The target is an AraC effector-binding domain-containing protein.

Target sequence: MPDYDVTEAVPRPYLYVERSCGMDPSEISAAMGSAFGEVMGVMQREGIAPAGPPLSVYYDYDPARLSFRAGVFVSEEDAARPAEGVSSDRTPGGKALHFTHVGPYATLRDDYGEMMAWVERQGLTLVAPTWEVYVDDPETVPEAELRTEVWSALG

Starting binder: DDDDDKEEIEKQFQDLAEELAEEIYDEYKEELSKFDKDNYDDLMELFFLFRSMFAKLFFLMWKLYQKLS

Predicted structure:
């Protein structure tokens, strides 16, 4: 069980492509592929280097549709330049719930379940967005040691 | 010319990302088939599982980006 913490998030700039799709596994997989392909393709075209790990950002919690931003942290300079085909935003600053998930990505749902119970006991209110930062490369870090930083803005 | 090369590379990234997403989906297909998307608890589990697929895809693409840069 991770340590859930209320802390001060620092805004970080990222480039992204946003997708919305139905809750069909093949449709979701295609949406993820097209979103990441577009982000990375534009970054390569424009000579924009990543300045941090990849992230996903979730503003919409509709049970019938998955909406997500496929994102890559970039420098302040690169975030300020318009580039056709991608959008720019910053992760929220201010009061946020944070925890580090250590383990296979499939077990993230267990930590989110415990997070929801913890939040209720603390009397906290989660607000959009939630964002996940994928710290470690799954091809070089053992699955049991993979770190995912999870952030959720608080009301 | 240079613009044509950039467009071809961009398309190659897009095609590879779609191919990798399909391979990752195939890796999880059996687990995904156990979920009833009309059941709320299963829907929530499916929602979180796709975050893990998202991470795998992104790091594979990030390593390709670094090789081509």
């Amino acid at each position: 069980m991770p340590d859930y913490d209320v802390t001060e998030a620092v805004p970080r700039p990222y480039l992204y492509v946003e997708r919305s799709c139905g809750m069909d596994p093949s449709e979701i997989s295609a949406a993820m592929g097209s979103a990441f392909g577009e982000v990375m393709g534009v970054m390569q075209r424009e000579g924009i280097a990543p300045a941090g790990p990849p992230l996903s950002v979730y503003y919409d919690y509709d049970p019938a549709r998955l909406s997500f931003r496929a994102g890559v942290f970039v420098s302040e300079e690169d975030a300020a330049r318009p580039a056709e085909g991608v959008s720019s935003d910053r992760t929220p600053g201010g009061k946020a719930l944070h925890f580090t998930h250590v383990g296979p990505y499939a077990t993230l749902r267990d930590d989110y379940g415990e997070m929801m119970a913890w939040v209720e006991r603390q009397g906290l209110t989660l607000v959009a967005p939630t964002w996940e930062v994928y710290v470690d490369d799954p091809e070089t870090v053992p699955e049991a040691e993979l770190r995912t930083e999870v952030w959720s803005a608080l009301g | 010319d240079d613009d044509d090369d950039k467009e071809e590379i961009e398309k190659q990234f897009q095609d590879l990302a779609e191919e990798l997403a399909e391979e990752i989906y195939d890796e999880y297909k059996e687990e995904l088939s156990k979920f009833d998307k009309d059941n709320y608890d299963d829907l929530m589990e499916l929602f979180f599982l796709f975050r893990s697929m998202f991470a795998k895809l992104f790091f594979l693409m990030w390593k390709l980006y670094q090789k081509l840069s």

All structures and binding outcomes here are computed predictions, not measurements.

Does Phe13→Leu/Phe58→Pro/Phe59→Met in the binder compromise binding?

Prediction: Yes, and the starting design remains the incumbent. Binder Phe13, on helix 1, lies against target Met40, Gly41 and Gln44, while Phe58 and Phe59, on helix 2, both meet target Pro54. The variant cannot be placed reliably. Proline may disrupt helix 2, though its effect is not isolated.

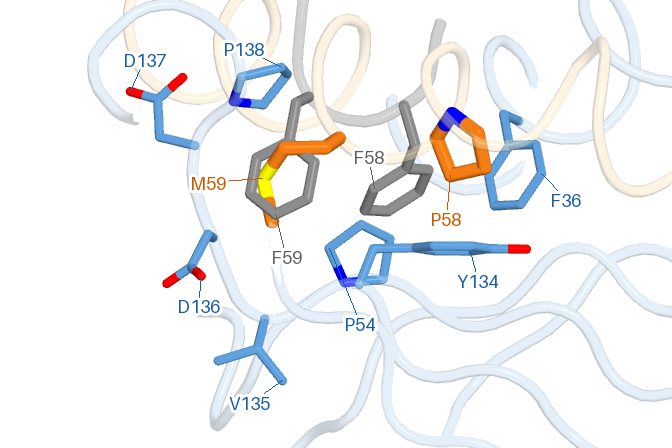
Phe58→Pro/Phe59→Met near target Phe36, Pro54 and Pro138, with old side chains gray, new ones orange and target residues blue. Dashes in these pictures mark polar contacts in a single prediction; the text goes by what most predictions agree on, which may be fewer bonds.

What would you expect from Phe59→Met alone?

Prediction: Stronger binding, probably; this becomes the incumbent. Methionine keeps target Pro54 and Pro138 but trades Asp136 and Asp137 for Tyr105 and Tyr134. A flexible, sulfur-bearing chain plausibly suits those rings better than phenylalanine suits the acids. Binder Arg51 and Ser52 also gain hydrogen bonds to the target.

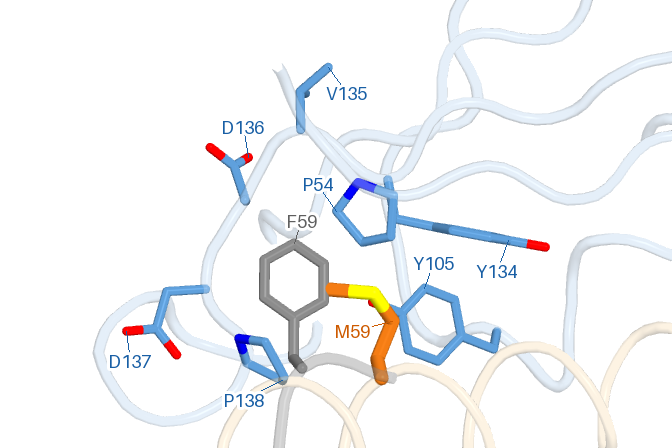
Phe59→Met near target Pro54, Tyr105, Tyr134 and Pro138.

Does Phe48→Trp/Leu49→Val/Tyr65→Trp help or hurt?

Prediction: It hurts, and the incumbent stays. On binder helix 2, Trp48 retains target Arg109 and Tyr112, while Val49 gives up a faint touch on Arg109. Binder Trp65 adds target Met43, Pro50 and a hydrogen bond to the Met40 backbone, though binder Phe13 loses Met40. These contacts do not clearly explain the decline.

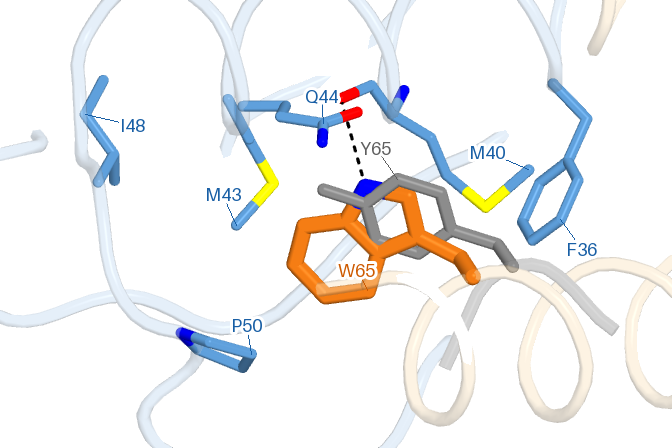
Tyr65→Trp near target Met40, Met43, Gln44 and Pro50.

Were the binder to carry Lys6→His/Ala21→Leu/Tyr28→Trp, how would it fare?

Prediction: Likely far worse than the incumbent. Along binder helix 1, Lys6 sits near the like-charged target Arg45, Ala21 grazes target Ser29, and Tyr28 hydrogen-bonds to the backbone of target Ala106. Extra bulk at 21 or 28 might crowd the interface, but the variant has no dependable placement to confirm this.

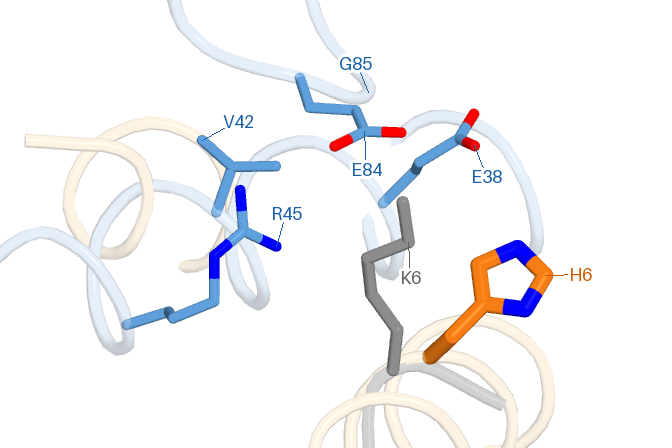
Lys6→His, overlaid on the incumbent's pose, near target Glu38, Val42 and Arg45.

True or false: would Trp62→Tyr outperform the incumbent?

Prediction: False, it falls far short. Binder Trp62, late in helix 2, covers target Met40, Pro50, Pro54 and Val72. With tyrosine, the binder's position becomes uncertain. The smaller ring may cover this nonpolar patch less well, at least in the present sequence.

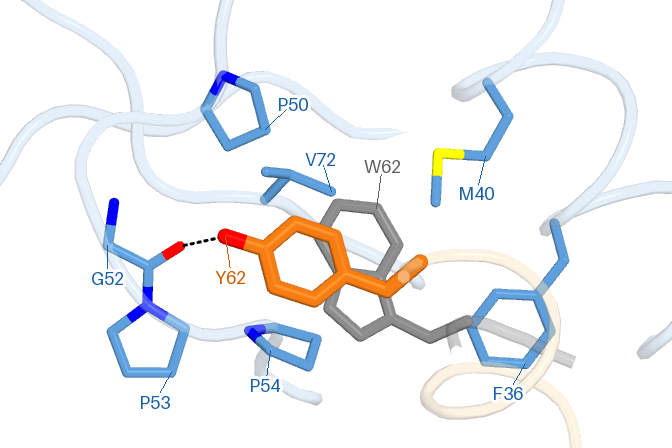
Trp62→Tyr near target Met40, Pro50, Pro54 and Val72.

Tell me, does Phe47→Arg/Phe50→Asn/Met61→Ile compromise binding?

Prediction: Yes, severely, and no convincing complex emerges. On the incumbent's helix 2, Phe47 rests on target Pro63 and Leu66, Phe50 on target Met23, Pro25 and Ile28, and Met61 on target Phe36. Offering charged and polar groups to such greasy surfaces is a likely cost.

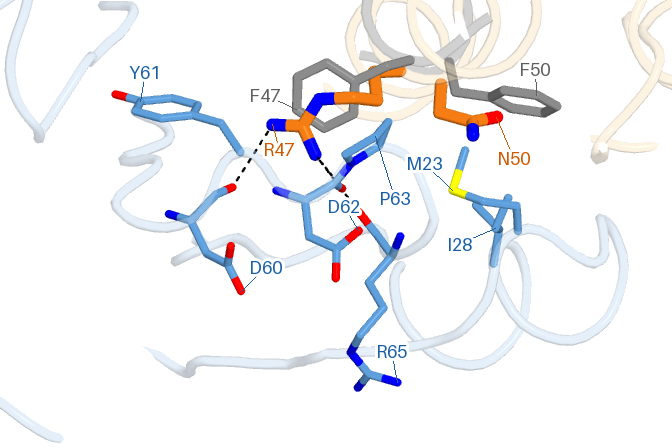
Phe47→Arg/Phe50→Asn near target Met23, Ile28, Asp62 and Pro63.

What would you expect from Lys6→Arg/Phe54→Ile/Trp62→Tyr?

Prediction: Much stronger binding, and all three swaps carry forward. Binder position 6 stays positive beside target Arg45. Midway along helix 2, Ile54 keeps target Phe68 and exchanges Met32 for Ile28 and Leu66, natural partners for a branched hydrocarbon. Binder Tyr62 now meets target Phe36, Met40 and Pro54. Since that swap fares so poorly alone, its companions presumably compensate, perhaps through Ile54 reseating the helix.

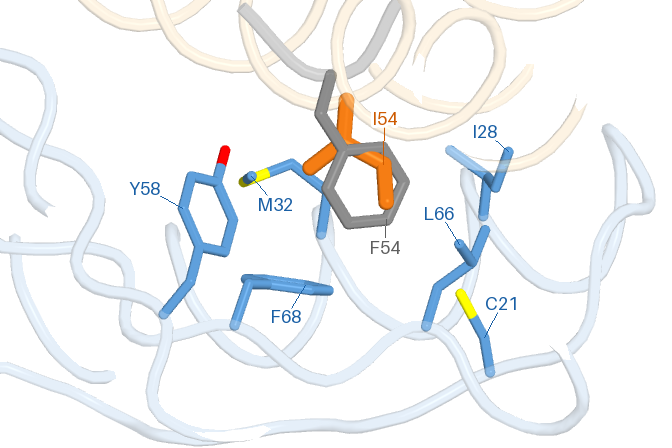
Phe54→Ile near target Ile28, Met32, Leu66 and Phe68.

Does Ile9→Thr/Phe13→Tyr/Tyr65→Ile help or hurt?

Prediction: It hurts greatly, so the incumbent holds. Binder Thr9 newly reaches target Gln44, and position 13 leaves target Phe36 for Met40, Gly41 and a hydrogen bond to Gln44. Binder Ile65, however, keeps only target Met40, losing Phe36 and its own Gln44 hydrogen bond. Removing that ring may outweigh the helix 1 gains.

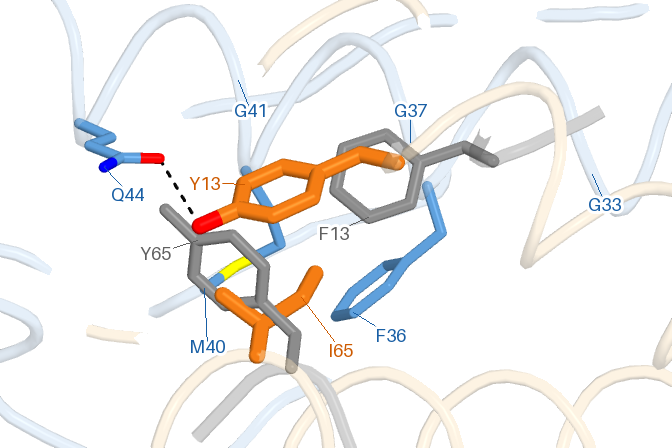
Phe13→Tyr/Tyr65→Ile near target Phe36, Met40 and Gln44.

How would a binder carrying Glu10→Ala/Phe13→Ile/Phe58→Gly fare against the incumbent?

Prediction: Likely better, and it takes over. Binder Phe58 lies against target Met32, Phe36, Pro54 and Ala70, whereas glycine merely brushes Phe36, Met40 and Pro54. The binder shifts: Ala10 meets target Gly41, Gln44 and Arg45 where glutamate has no stable partner, Ile13 moves from target Phe36 to Met40 and Gln44, and binder Glu7 forms a salt bridge with Arg45. Smaller side chains may together let the helices settle closer.

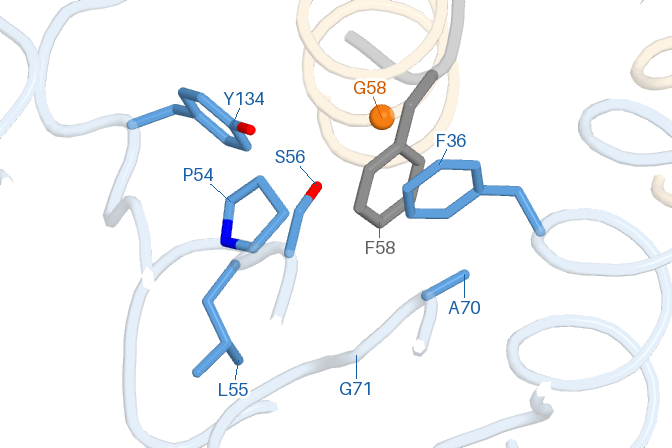
Phe58→Gly near target Phe36, Pro54 and Ala70.

True or false: would Arg6→Lys/Ala10→Glu/Gly58→Tyr beat the incumbent?

Prediction: False, it underperforms badly. Binder Lys6 still touches target Arg45, and Glu10 takes up the Arg45 salt bridge that binder Glu7 loses. Binder Tyr58 packs extensively and hydrogen-bonds to the backbone of target Gly71 and Val72, yet binder Ala21 and Ile24 lose target Met32. Refilling this space may prop helix 1 away, so local contacts can mislead.

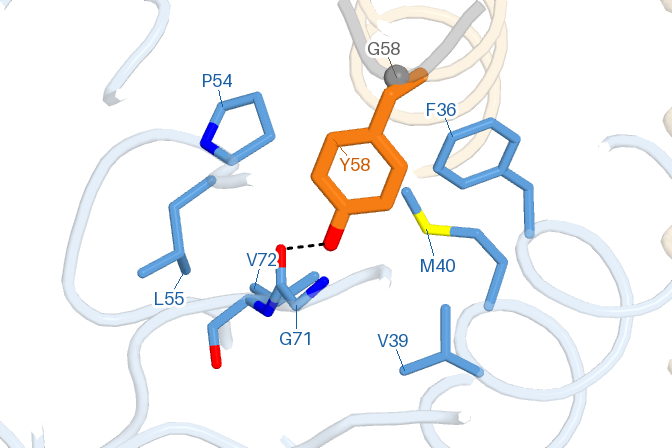
Gly58→Tyr near target Phe36, Pro54, Gly71 and Val72.

Is binding compromised by Phe48→Asp/Met61→Tyr/Tyr62→Phe?

Prediction: Yes, heavily, and the variant is dropped. Binder Asp48 keeps target Arg109, without a salt bridge, and loses Tyr112. Binder Tyr61 reaches beyond target Met40 to take over Tyr62's hydrogen bond to the target Gly52 backbone, while Phe62 moves toward target Asp136 and Asp137. Both the missing ring at 48 and a nonpolar ring beside acids could contribute.

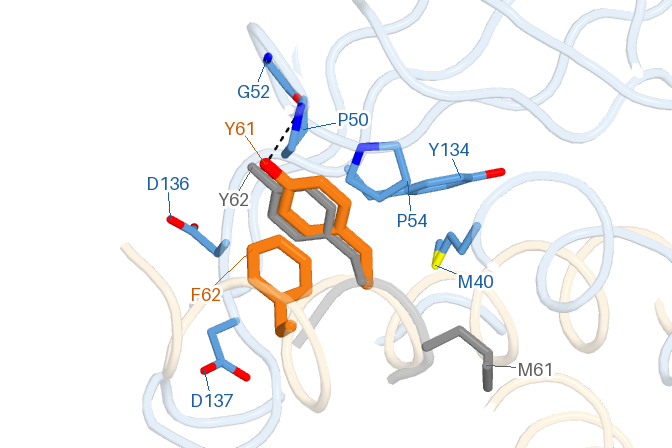
Met61→Tyr/Tyr62→Phe near target Gly52, Pro54, Asp136 and Asp137.

What would you expect from Glu22→Val/Lys56→Leu/Tyr65→Arg?

Prediction: Much weaker binding than the incumbent's. Binder position 22 loses a backbone hydrogen bond with target Ser29, while position 56 keeps target Tyr105. Binder Tyr65 spans target Met40, Met43, Gln44 and Pro50 and hydrogen-bonds to the Met43 and Ile48 backbones; arginine retains only Met40. A charged chain seems a poor substitute on this largely nonpolar surface.

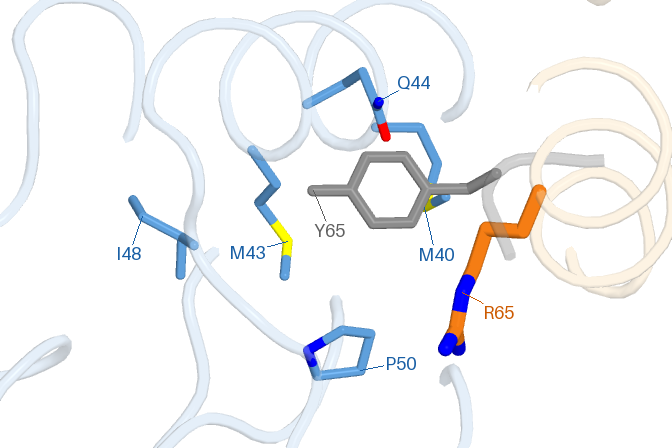
Tyr65→Arg near target Met40, Met43, Ile48 and Pro50.

Does Ile13→Leu/Met53→Gln/Leu57→Trp help or hurt?

Prediction: It hurts a great deal, and none is kept. Binder Leu13 only skims target Met40 and Gly41, losing Gln44, and polar Gln53 keeps target Met32 but loses Ile28. Binder Leu57 rests on target Met32 and Phe36, whereas tryptophan finds no consistent partner, perhaps because it is too large.

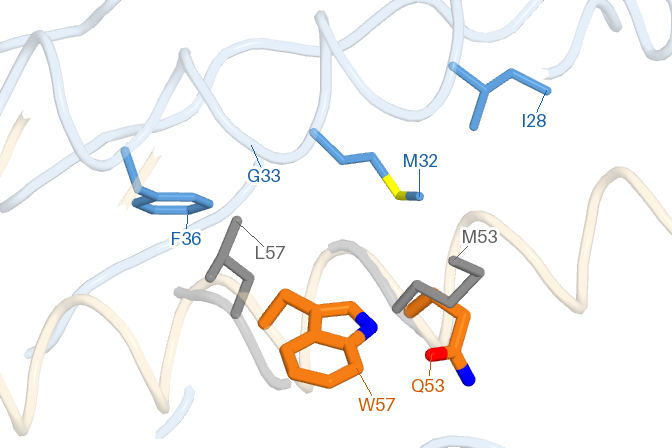
Met53→Gln/Leu57→Trp near target Ile28, Met32 and Phe36.

Were the binder to carry Ala21→Arg/Glu45→Gln/Lys67→Arg, how would it compare?

Prediction: Likely far worse than the incumbent. Binder Arg21 hydrogen-bonds to target Ser29 but lacks alanine's contact with Met32. Binder Gln45 reduces a salt bridge with target Arg109 to a hydrogen bond, while Arg67 preserves one with target Glu139. Crowding at 21 and lost charge at 45 are both plausible causes.

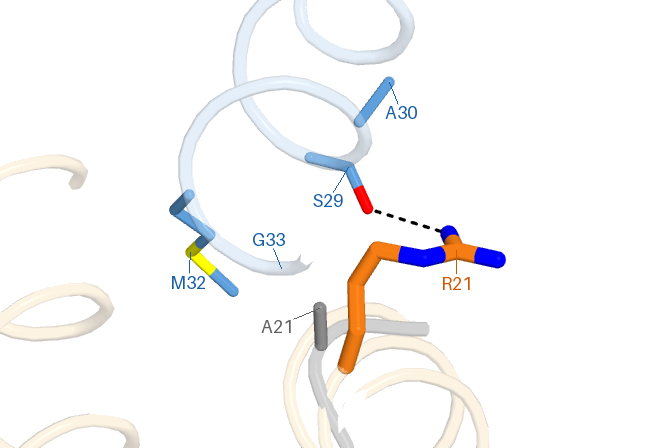
Ala21→Arg near target Ser29, Met32 and Gly33.

True or false: would Tyr25→Leu/Lys63→Leu/Tyr65→Phe outperform the incumbent?

Prediction: True, and it becomes the incumbent. On binder helix 1, Leu25 keeps target Pro25 and trades Ser26 for Ser29. On helix 2, Leu63 gives up a salt bridge with target Asp137 but still touches it and adds Pro138. Binder Phe65 retains tyrosine's packing partners without its hydrogen bonds, suggesting that the ring matters more than the hydroxyl. No single swap can claim the gain.

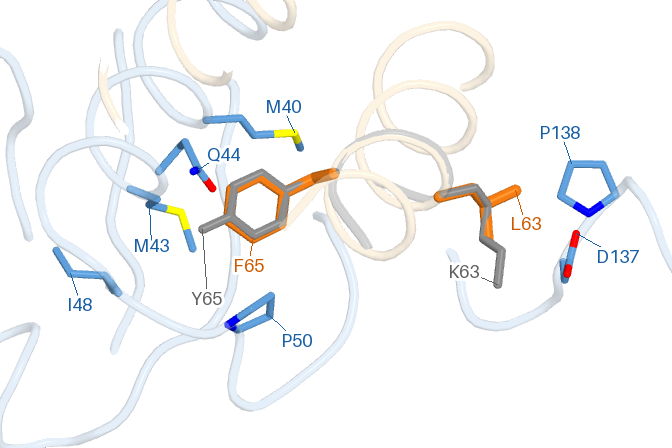
Lys63→Leu/Tyr65→Phe near target Met40, Pro50, Asp137 and Pro138.

Tell me, does Gln66→Leu compromise binding?

Prediction: No, binding is about the same, and the incumbent stays. Near the end of binder helix 2, glutamine has no lasting target contact, while leucine reaches target Pro50. That touch may be too peripheral to matter.

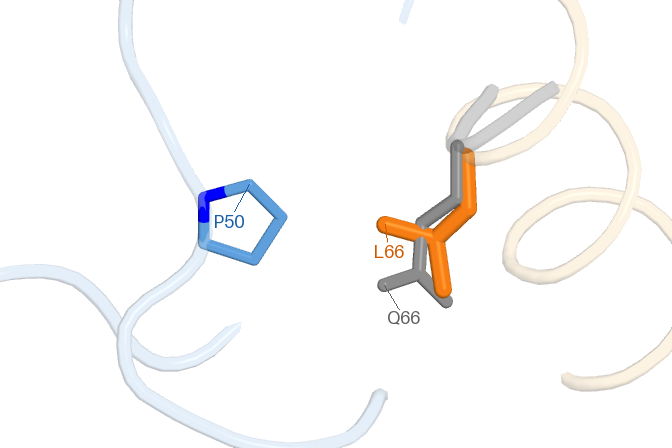
Gln66→Leu beside target Pro50.

The best design overall carries Lys6→Arg/Glu10→Ala/Phe13→Ile/Tyr25→Leu/Phe54→Ile/Phe58→Gly/Phe59→Met/Trp62→Tyr/Lys63→Leu/Tyr65→Phe. It is predicted to bind far better than the start, with a confidently modelled interface.

Final binder: DDDDDREEIAKQIQDLAEELAEEILDEYKEELSKFDKDNYDDLMELFFLFRSMIAKLGMLMYLLFQKLS

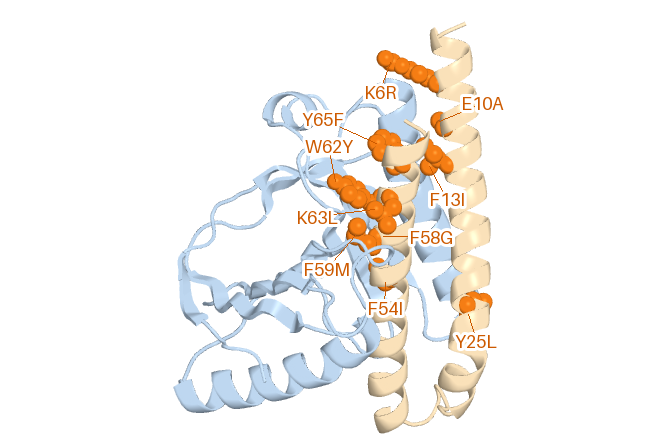
The final complex, with the target pale blue, the binder pale orange and side chains that differ from the start as orange spheres.

What, then, does this target want? The predictions favor a largely hydrophobic helix 2. Binder Phe47, Phe50, Met53, Ile54 and Leu57 cover the surface around target Ile28, Met32, Phe36 and Leu66. Binder Met59, the only gain isolated as a single swap, fits among target Pro54, Tyr134 and Pro138, with Leu63 alongside. Rings at binder 62 and 65 flank target Pro50, although tyrosine at 62 is favored only with accompanying swaps. Salt bridges join binder Glu7, Glu45 and Arg51 to target Arg45, Arg109 and Glu132, respectively.

The predictions also favor small residues at binder 10, 21 and 58, with isoleucine at 13 and leucine at 25. Judging from grouped swaps, they argue against polar or charged replacements at 47, 48, 50 and 53, proline or tyrosine at 58, extra bulk at 21 or 57, and removing or enlarging the ring at 65. Seating both helices together appears to matter more than adding contacts at any one position.